Q: The target is an ANR family transcriptional regulator from Aeromonas.

Target sequence: MNKPVLIVSFLKVIGSIRAISHQVIGEFVSKEKYLEIAGQAANLERAKEFKLAAILWIEAQTFALASTNRMWCENRAERCRFMDEKKR

Starting nanobody, numbered sequentially: QVQLVESGGGLVQAGGSLRLSCAASGYTSGILFMGWYRQAPGKERELVAGIMRLTGSTYYADSVKGRFTISRDNAKNTVYLQMNSLKPEDTAVYYCAALDVDTYGGKYWGQGTQVTVSS

Predicted starting complex, target first:
Amino acid sequence: MNKPVLIVSFLKVIGSIRAISHQVIGEFVSKEKYLEIAGQAANLERAKEFKLAAILWIEAQTFALASTNRMWCENRAERCRFMDEKKR
Amino acid sequence: QVQLVESGGGLVQAGGSLRLSCAASGYTSGILFMGWYRQAPGKERELVAGIMRLTGSTYYADSVKGRFTISRDNAKNTVYLQMNSLKPEDTAVYYCAALDVDTYGGKYWGQGTQVTVSS
């Protein structure tokens, strides 16, 4: 086996590690933003500020990685919109 | 703490335009949302337009869609409300508001700026 083939294989491994690292960092950042925004959406909902709460639930949805969290955000936003209309 | 300073209100004839500005200062890194509320005499304060900081997603009340445009300058922590085709029913005190990560559902408010639309 000659050195050029080993060097190319090593560089492919390093490239794959960098790609995996960027994905993991991106997922961590998305989870962190999800928690911040969904937390404030829940606080607004508790405070009966339903119009803004619905807006924030939809914003949180864009950072949700799991489909269950995306569905949860949509369901909370719909409930907040309903409560906003009923409150009027 | 966050301070909000509004400008751009005034008196204008129906069909005219105004542009409101709201500059945020202080500890602004946690702001998630900035927007405009309005309150006419004898009425409740209502959300008119807003913008989410991270995605730029916008909201407009039905009564202003197509006439008002919210925009932002992220470098200046400033939002603008361009108000076109103004109607007498747009007459109100306009308040800038900011939602921060640490406010627990509360908001920071500006002092308000009067917009008066005469027929």

A: All structures and binding effects here are computed estimates that only experiments could confirm.

Q: The first trial is Leu99→Ile in the binder's CDR3. What happens?

A: By the model, the chance of binding stays about level. Leu99 rests against the target's Leu44 and Leu56, whereas isoleucine meets its Leu44 and Leu52. Elsewhere, some packing is gained and some lost, and the binder's Asp100 and Gly105 give up backbone hydrogen bonds to target Gln40. The changes seem to cancel, and the parent sequence stays.

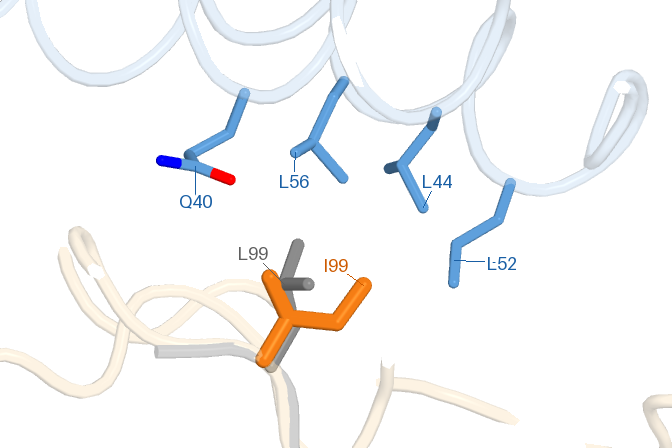
Leu99→Ile near target Gln40, Leu44, Leu52 and Leu56, with the old side chain gray, the new one orange and target residues blue. The close-ups each come from a single predicted structure, whose polar contacts are dashed; only those that persist from model to model count as bonds in the text.

Q: What about Tyr59→Gln in CDR2 with Val101→Asn in CDR3?

A: The model makes this variant much less likely to bind. Tyr59 hydrogen-bonds to target Lys51 and lies against both it and Ile55, while glutamine keeps only Ile55. Asn101 adds a hydrogen bond to target Glu36, but loses valine's backbone bond to Gln40. Losing Lys51 may matter, though either swap could be responsible.

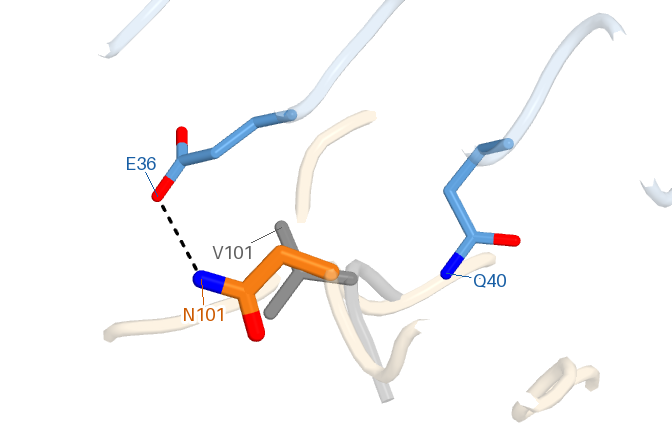
Val101→Asn beside target Glu36 and Gln40.

Q: And Asp102→Gln with Lys107→Arg, both in CDR3?

A: Predicted binding hardly moves. Either residue at 102 only grazes target Gln40. Arginine preserves lysine's positive charge and salt bridge to target Glu49, and its extra packing on target Glu49 and Leu52 brings no evident gain.

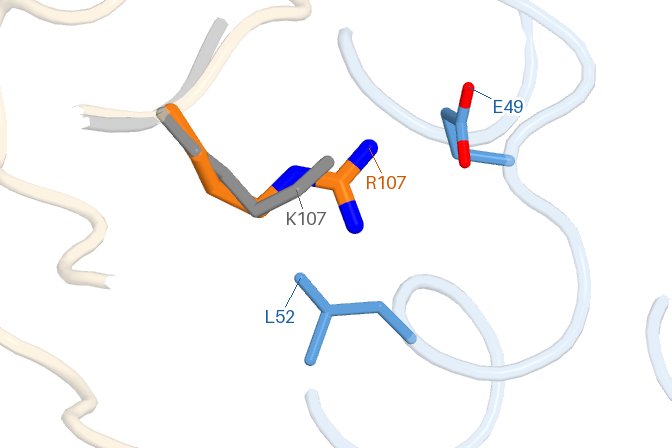
Lys107→Arg with target Glu49 and Leu52.

Q: How do Leu32→Tyr and Phe33→Leu fare in CDR1?

A: Binding becomes far less likely, by the model. In the parent sequence, Leu32 touches target Gln40 and Phe33 touches target Leu52. The variant cannot be placed reliably, so its contacts are unknown. Tyrosine may be too bulky, or leucine a poor substitute for the ring.

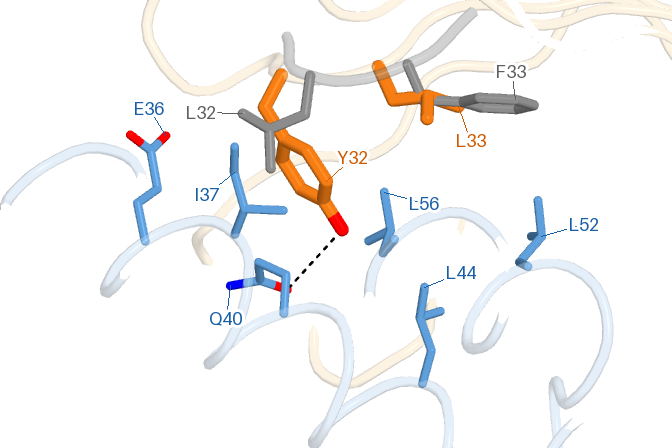
Leu32→Tyr and Phe33→Leu, with target residues including Ile37, Gln40 and Leu52.

Q: What does Leu32→Ile do alone?

A: It is more likely to bind, by the model, and is carried into the parent sequence. Both side chains lie against target Gln40, so the contacts don't explain the gain. Isoleucine branches closer to the backbone, which might help shape the loop.

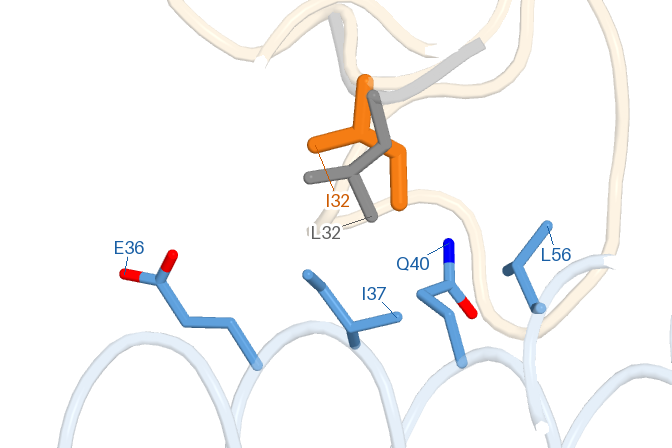
Leu32→Ile near target Glu36, Ile37, Gln40 and Leu56.

Q: Next come Met52→Leu and Ser57→Arg in CDR2. What is the result?

A: The modelled likelihood of binding rises, and both swaps join the parent sequence. Leucine keeps methionine's contacts with target Leu56 and Glu59. Serine scarcely reaches that glutamate, but the long, positive arginine forms a salt bridge with it, hydrogen-bonds to target Thr62 and leans on Ile58. The binder's Ile32 and Thr55 also pick up target Leu56 and Thr62, respectively. Arginine is a plausible source of the gain, but is not tested separately.

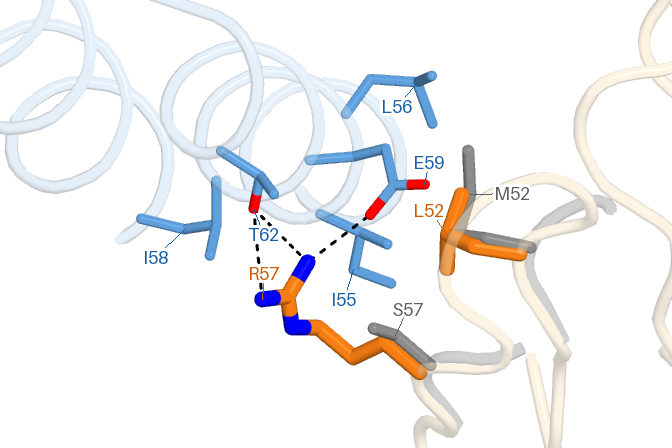
Met52→Leu and Ser57→Arg with target Ile55, Leu56, Ile58, Glu59 and Thr62.

Q: What follows from Leu52→Tyr and Tyr59→Arg in the same binder loop?

A: This pair is much less likely to bind, by the model, and yields no dependable pose. Tyrosine may crowd the spot where leucine meets target Leu56 and Glu59. Arginine would replace the ring lying on target Lys51 and Ile55 with a positive charge that the lysine could repel.

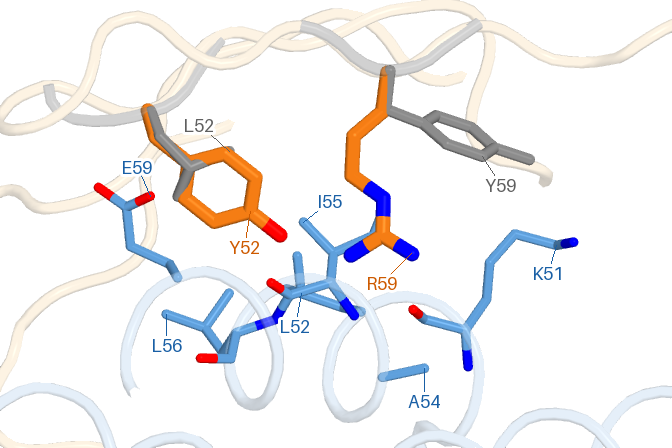
Leu52→Tyr and Tyr59→Arg laid onto the earlier design's pose, near target Lys51, Ile55, Leu56 and Glu59.

Q: How about Leu54→Trp in CDR2 with Thr103→Tyr in CDR3?

A: The model finds binding about as likely as before. Tryptophan meets target Lys33 and Phe63 just as leucine does, suggesting room for a larger side chain. Tyr103 loses threonine's hydrogen bond to target Gln40 and only brushes it and Asn43. Meanwhile, a backbone bond to Gln40 shifts from the binder's Gly105 to Val101.

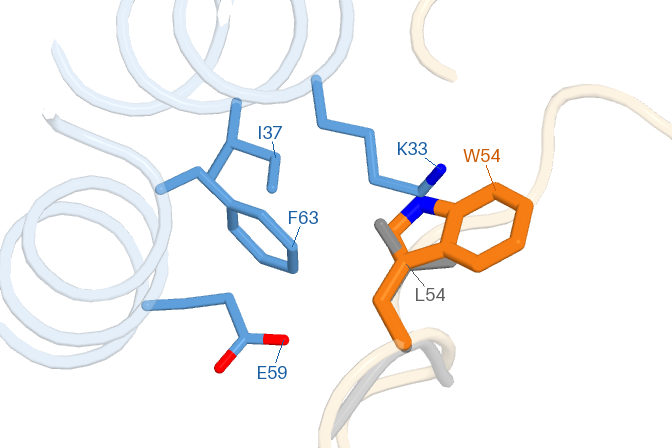
Leu54→Trp among target Lys33, Ile37, Glu59 and Phe63.

Q: What if the binder's Tyr59→Phe is the only swap?

A: That makes it less likely to bind, by the model. The ring still covers target Lys51 and Ile55, but without the hydroxyl, the hydrogen bond to Lys51 disappears. The binder's Ile32 also slips off target Leu56. Since the hydroxyl is the only chemical difference, its bond probably contributes.

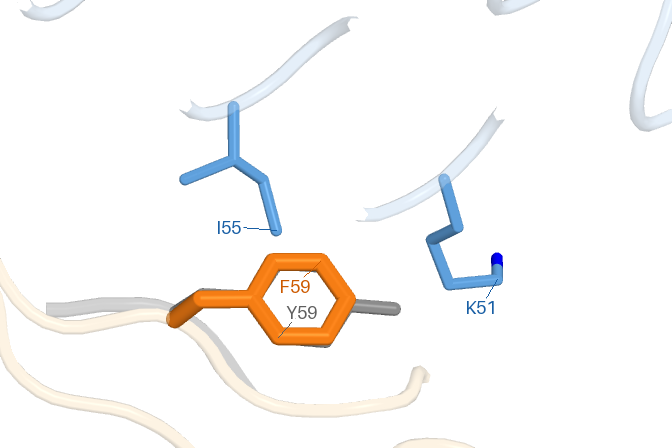
Tyr59→Phe beside target Lys51 and Ile55.

Q: And Leu52→Pro in CDR2 with Tyr104→Gly in CDR3?

A: The predicted chance of binding drops sharply. Proline retains target Glu59 but no longer reaches Leu56, while position 104 stays at the fringe of target Gln40 and Asn43. The binder's Leu54 gains a backbone bond to Glu59, yet its Ile32, Leu47 and Arg57 all lose packing. Rigid proline or flexible glycine could be distorting a loop.

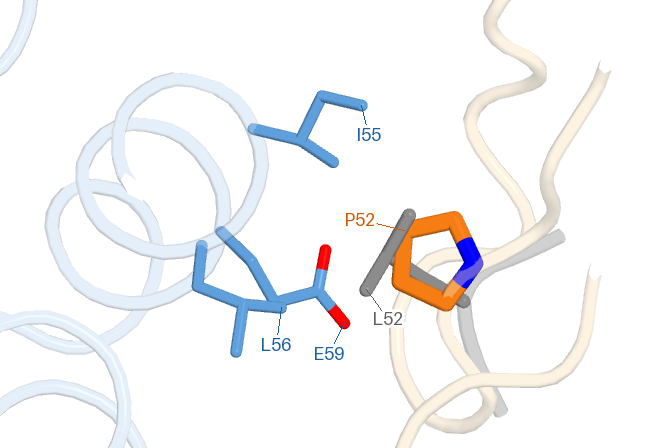
Leu52→Pro near target Ile55, Leu56 and Glu59.

Q: What does Asp102→Tyr do in CDR3?

A: It is about equally likely to bind, by the model. Like aspartate, tyrosine hardly meets target Gln40. Nearby hydrogen bonds to Gln40 rearrange, the binder's Tyr104 settles against target Asn43, and its Ile32 leaves target Leu56, all with little net effect.

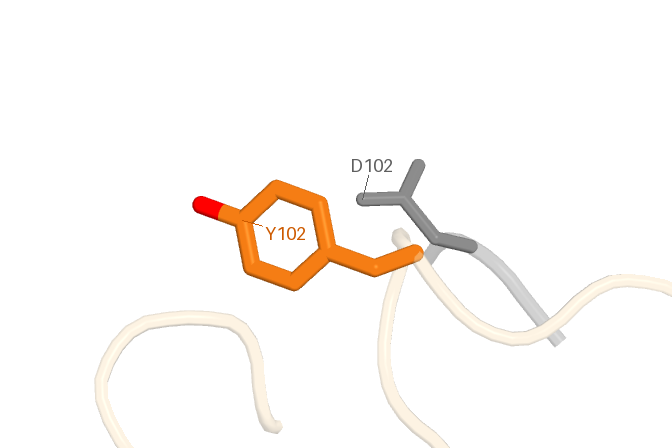
Asp102→Tyr, with no target residue close enough to be drawn.

Q: And its neighbour, Thr103→Ser?

A: The predicted odds of binding are essentially unchanged. Serine keeps a hydroxyl but loses threonine's hydrogen bond to target Gln40, while the binder's Val101 gains a backbone bond there. Gln40 seems able to accept different partners along this loop.

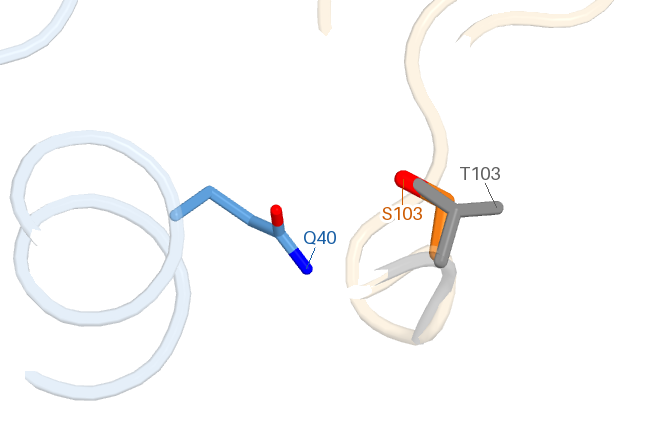
Thr103→Ser beside target Gln40.

Q: What comes of Thr55→Glu in CDR2 with Tyr104→Arg in CDR3?

A: By the model, the variant is far less likely to bind. Thr55 hydrogen-bonds to target Glu59 through both backbone and side chain, and nestles against Thr62 and Phe63. Glutamate loses those bonds and the Thr62 contact, and brings negative charge toward Glu59. The binder's Arg57 also loses target Ile58 and Thr62. The previously peripheral position 104 gains a backbone bond to target Gln40, so the disruption in CDR2 is the likelier cause, though unproven.

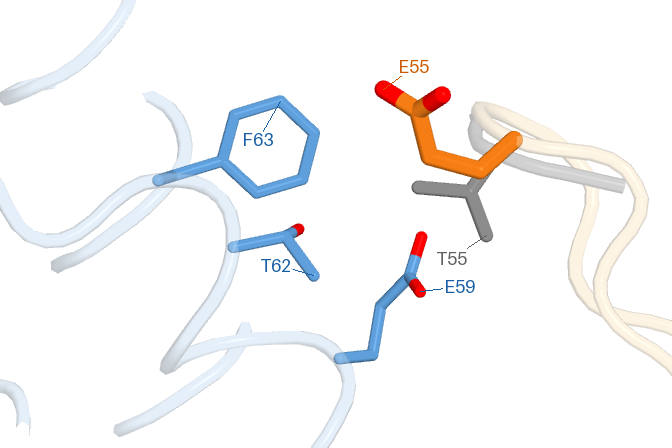
Thr55→Glu with target Glu59, Thr62 and Phe63.

Q: How do Phe33→Tyr in CDR1 and Tyr104→Phe in CDR3 turn out?

A: Together they leave binding much less likely, by the model. Tyr33 still meets target Leu52, and position 104 still only skims target Gln40 and Asn43. The binder's Ile32 and Arg57 lose their packing on target Leu56 and Ile58, respectively. A hydroxyl at 33 may be unwelcome in nonpolar surroundings, but the contacts don't fully explain so large a drop.

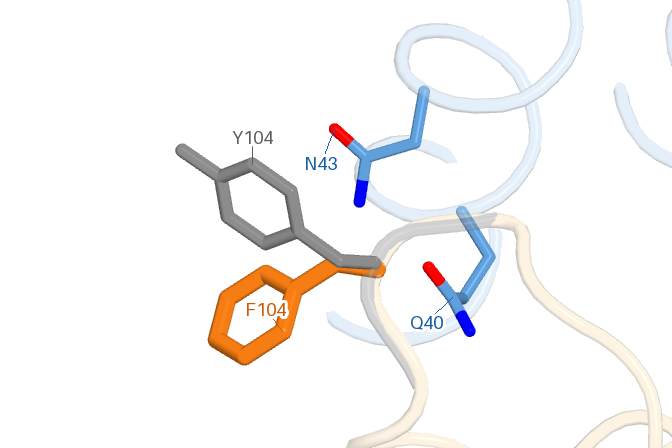
Tyr104→Phe near target Gln40 and Asn43.

Q: What about Leu99→Ala in CDR3?

A: The modelled likelihood of binding falls steeply, and no trustworthy pose emerges. In the parent sequence, Leu99 now sits against target Gln40 and Leu56. Isoleucine is tolerated here in the earlier trial, so alanine probably offers too little hydrophobic bulk.

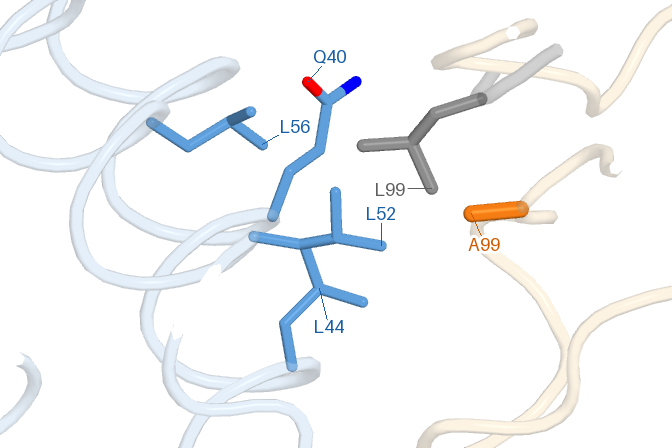
Leu99→Ala among target Gln40, Leu44, Leu52 and Leu56.

Q: And Leu54→Asp in CDR2 with Tyr104→Asp in CDR3?

A: This variant is more likely to bind, by the model, and becomes the parent sequence. Asp54 keeps leucine's contacts with target Lys33 and Phe63 and adds a salt bridge to Lys33, despite lying near the like-charged Glu59. Asp104, like tyrosine, makes only glancing contact with target Gln40 and Asn43. The salt bridge may explain the gain, but neither swap is tested alone.

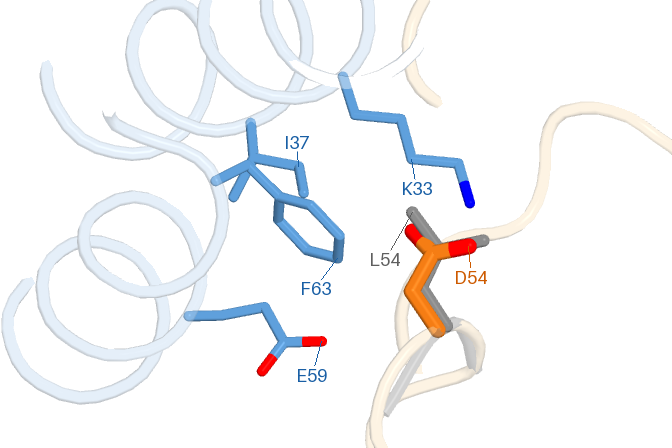
Leu54→Asp with target Lys33, Ile37, Glu59 and Phe63.

Q: Which design is best overall?

A: The one carrying Leu32→Ile, Met52→Leu, Ser57→Arg, Leu54→Asp and Tyr104→Asp. By the model, it is far more likely to bind than the starting nanobody, and its interface is confidently predicted.

Final sequence: QVQLVESGGGLVQAGGSLRLSCAASGYTSGIIFMGWYRQAPGKERELVAGILRDTGRTYYADSVKGRFTISRDNAKNTVYLQMNSLKPEDTAVYYCAALDVDTDGGKYWGQGTQVTVSS

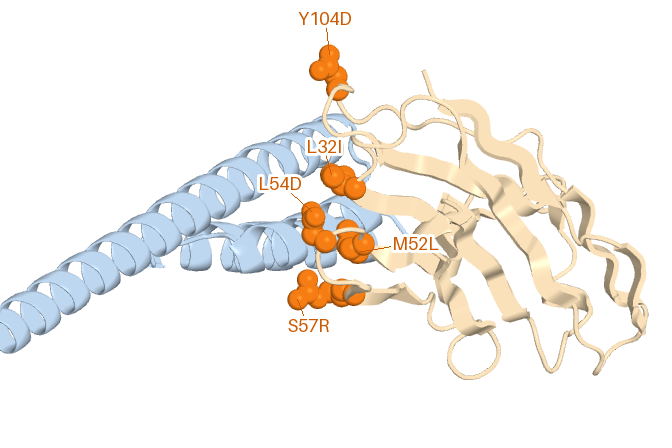
The whole final complex, with the target pale blue, the binder pale orange and side chains that differ from the start as orange spheres.

Q: What does this target want from a binder?

A: The predictions favor hydrophobic side chains against its helices: binder Ile32 at target Ile37 and Gln40, Phe33 at target Leu52, and the binder's Leu52 and Leu99 at target Leu56.

Around these, they favor matched polar partners. The binder's Thr55 and Arg57 engage target Glu59 and Thr62, Tyr59 offers a ring and hydroxyl to Lys51, Asp54 pairs with Lys33, and a positive residue at 107 meets Glu49. The CDR3 backbone holds target Gln40, while the side chains at binder positions 102 and 103 tolerate change.

They disfavor shrinking the binder's Leu99 to alanine or removing its Tyr59 hydroxyl. On weaker evidence, from paired swaps, they also argue against replacing its Phe33, or putting tyrosine at 32, tyrosine or proline at 52, or glutamate at 55.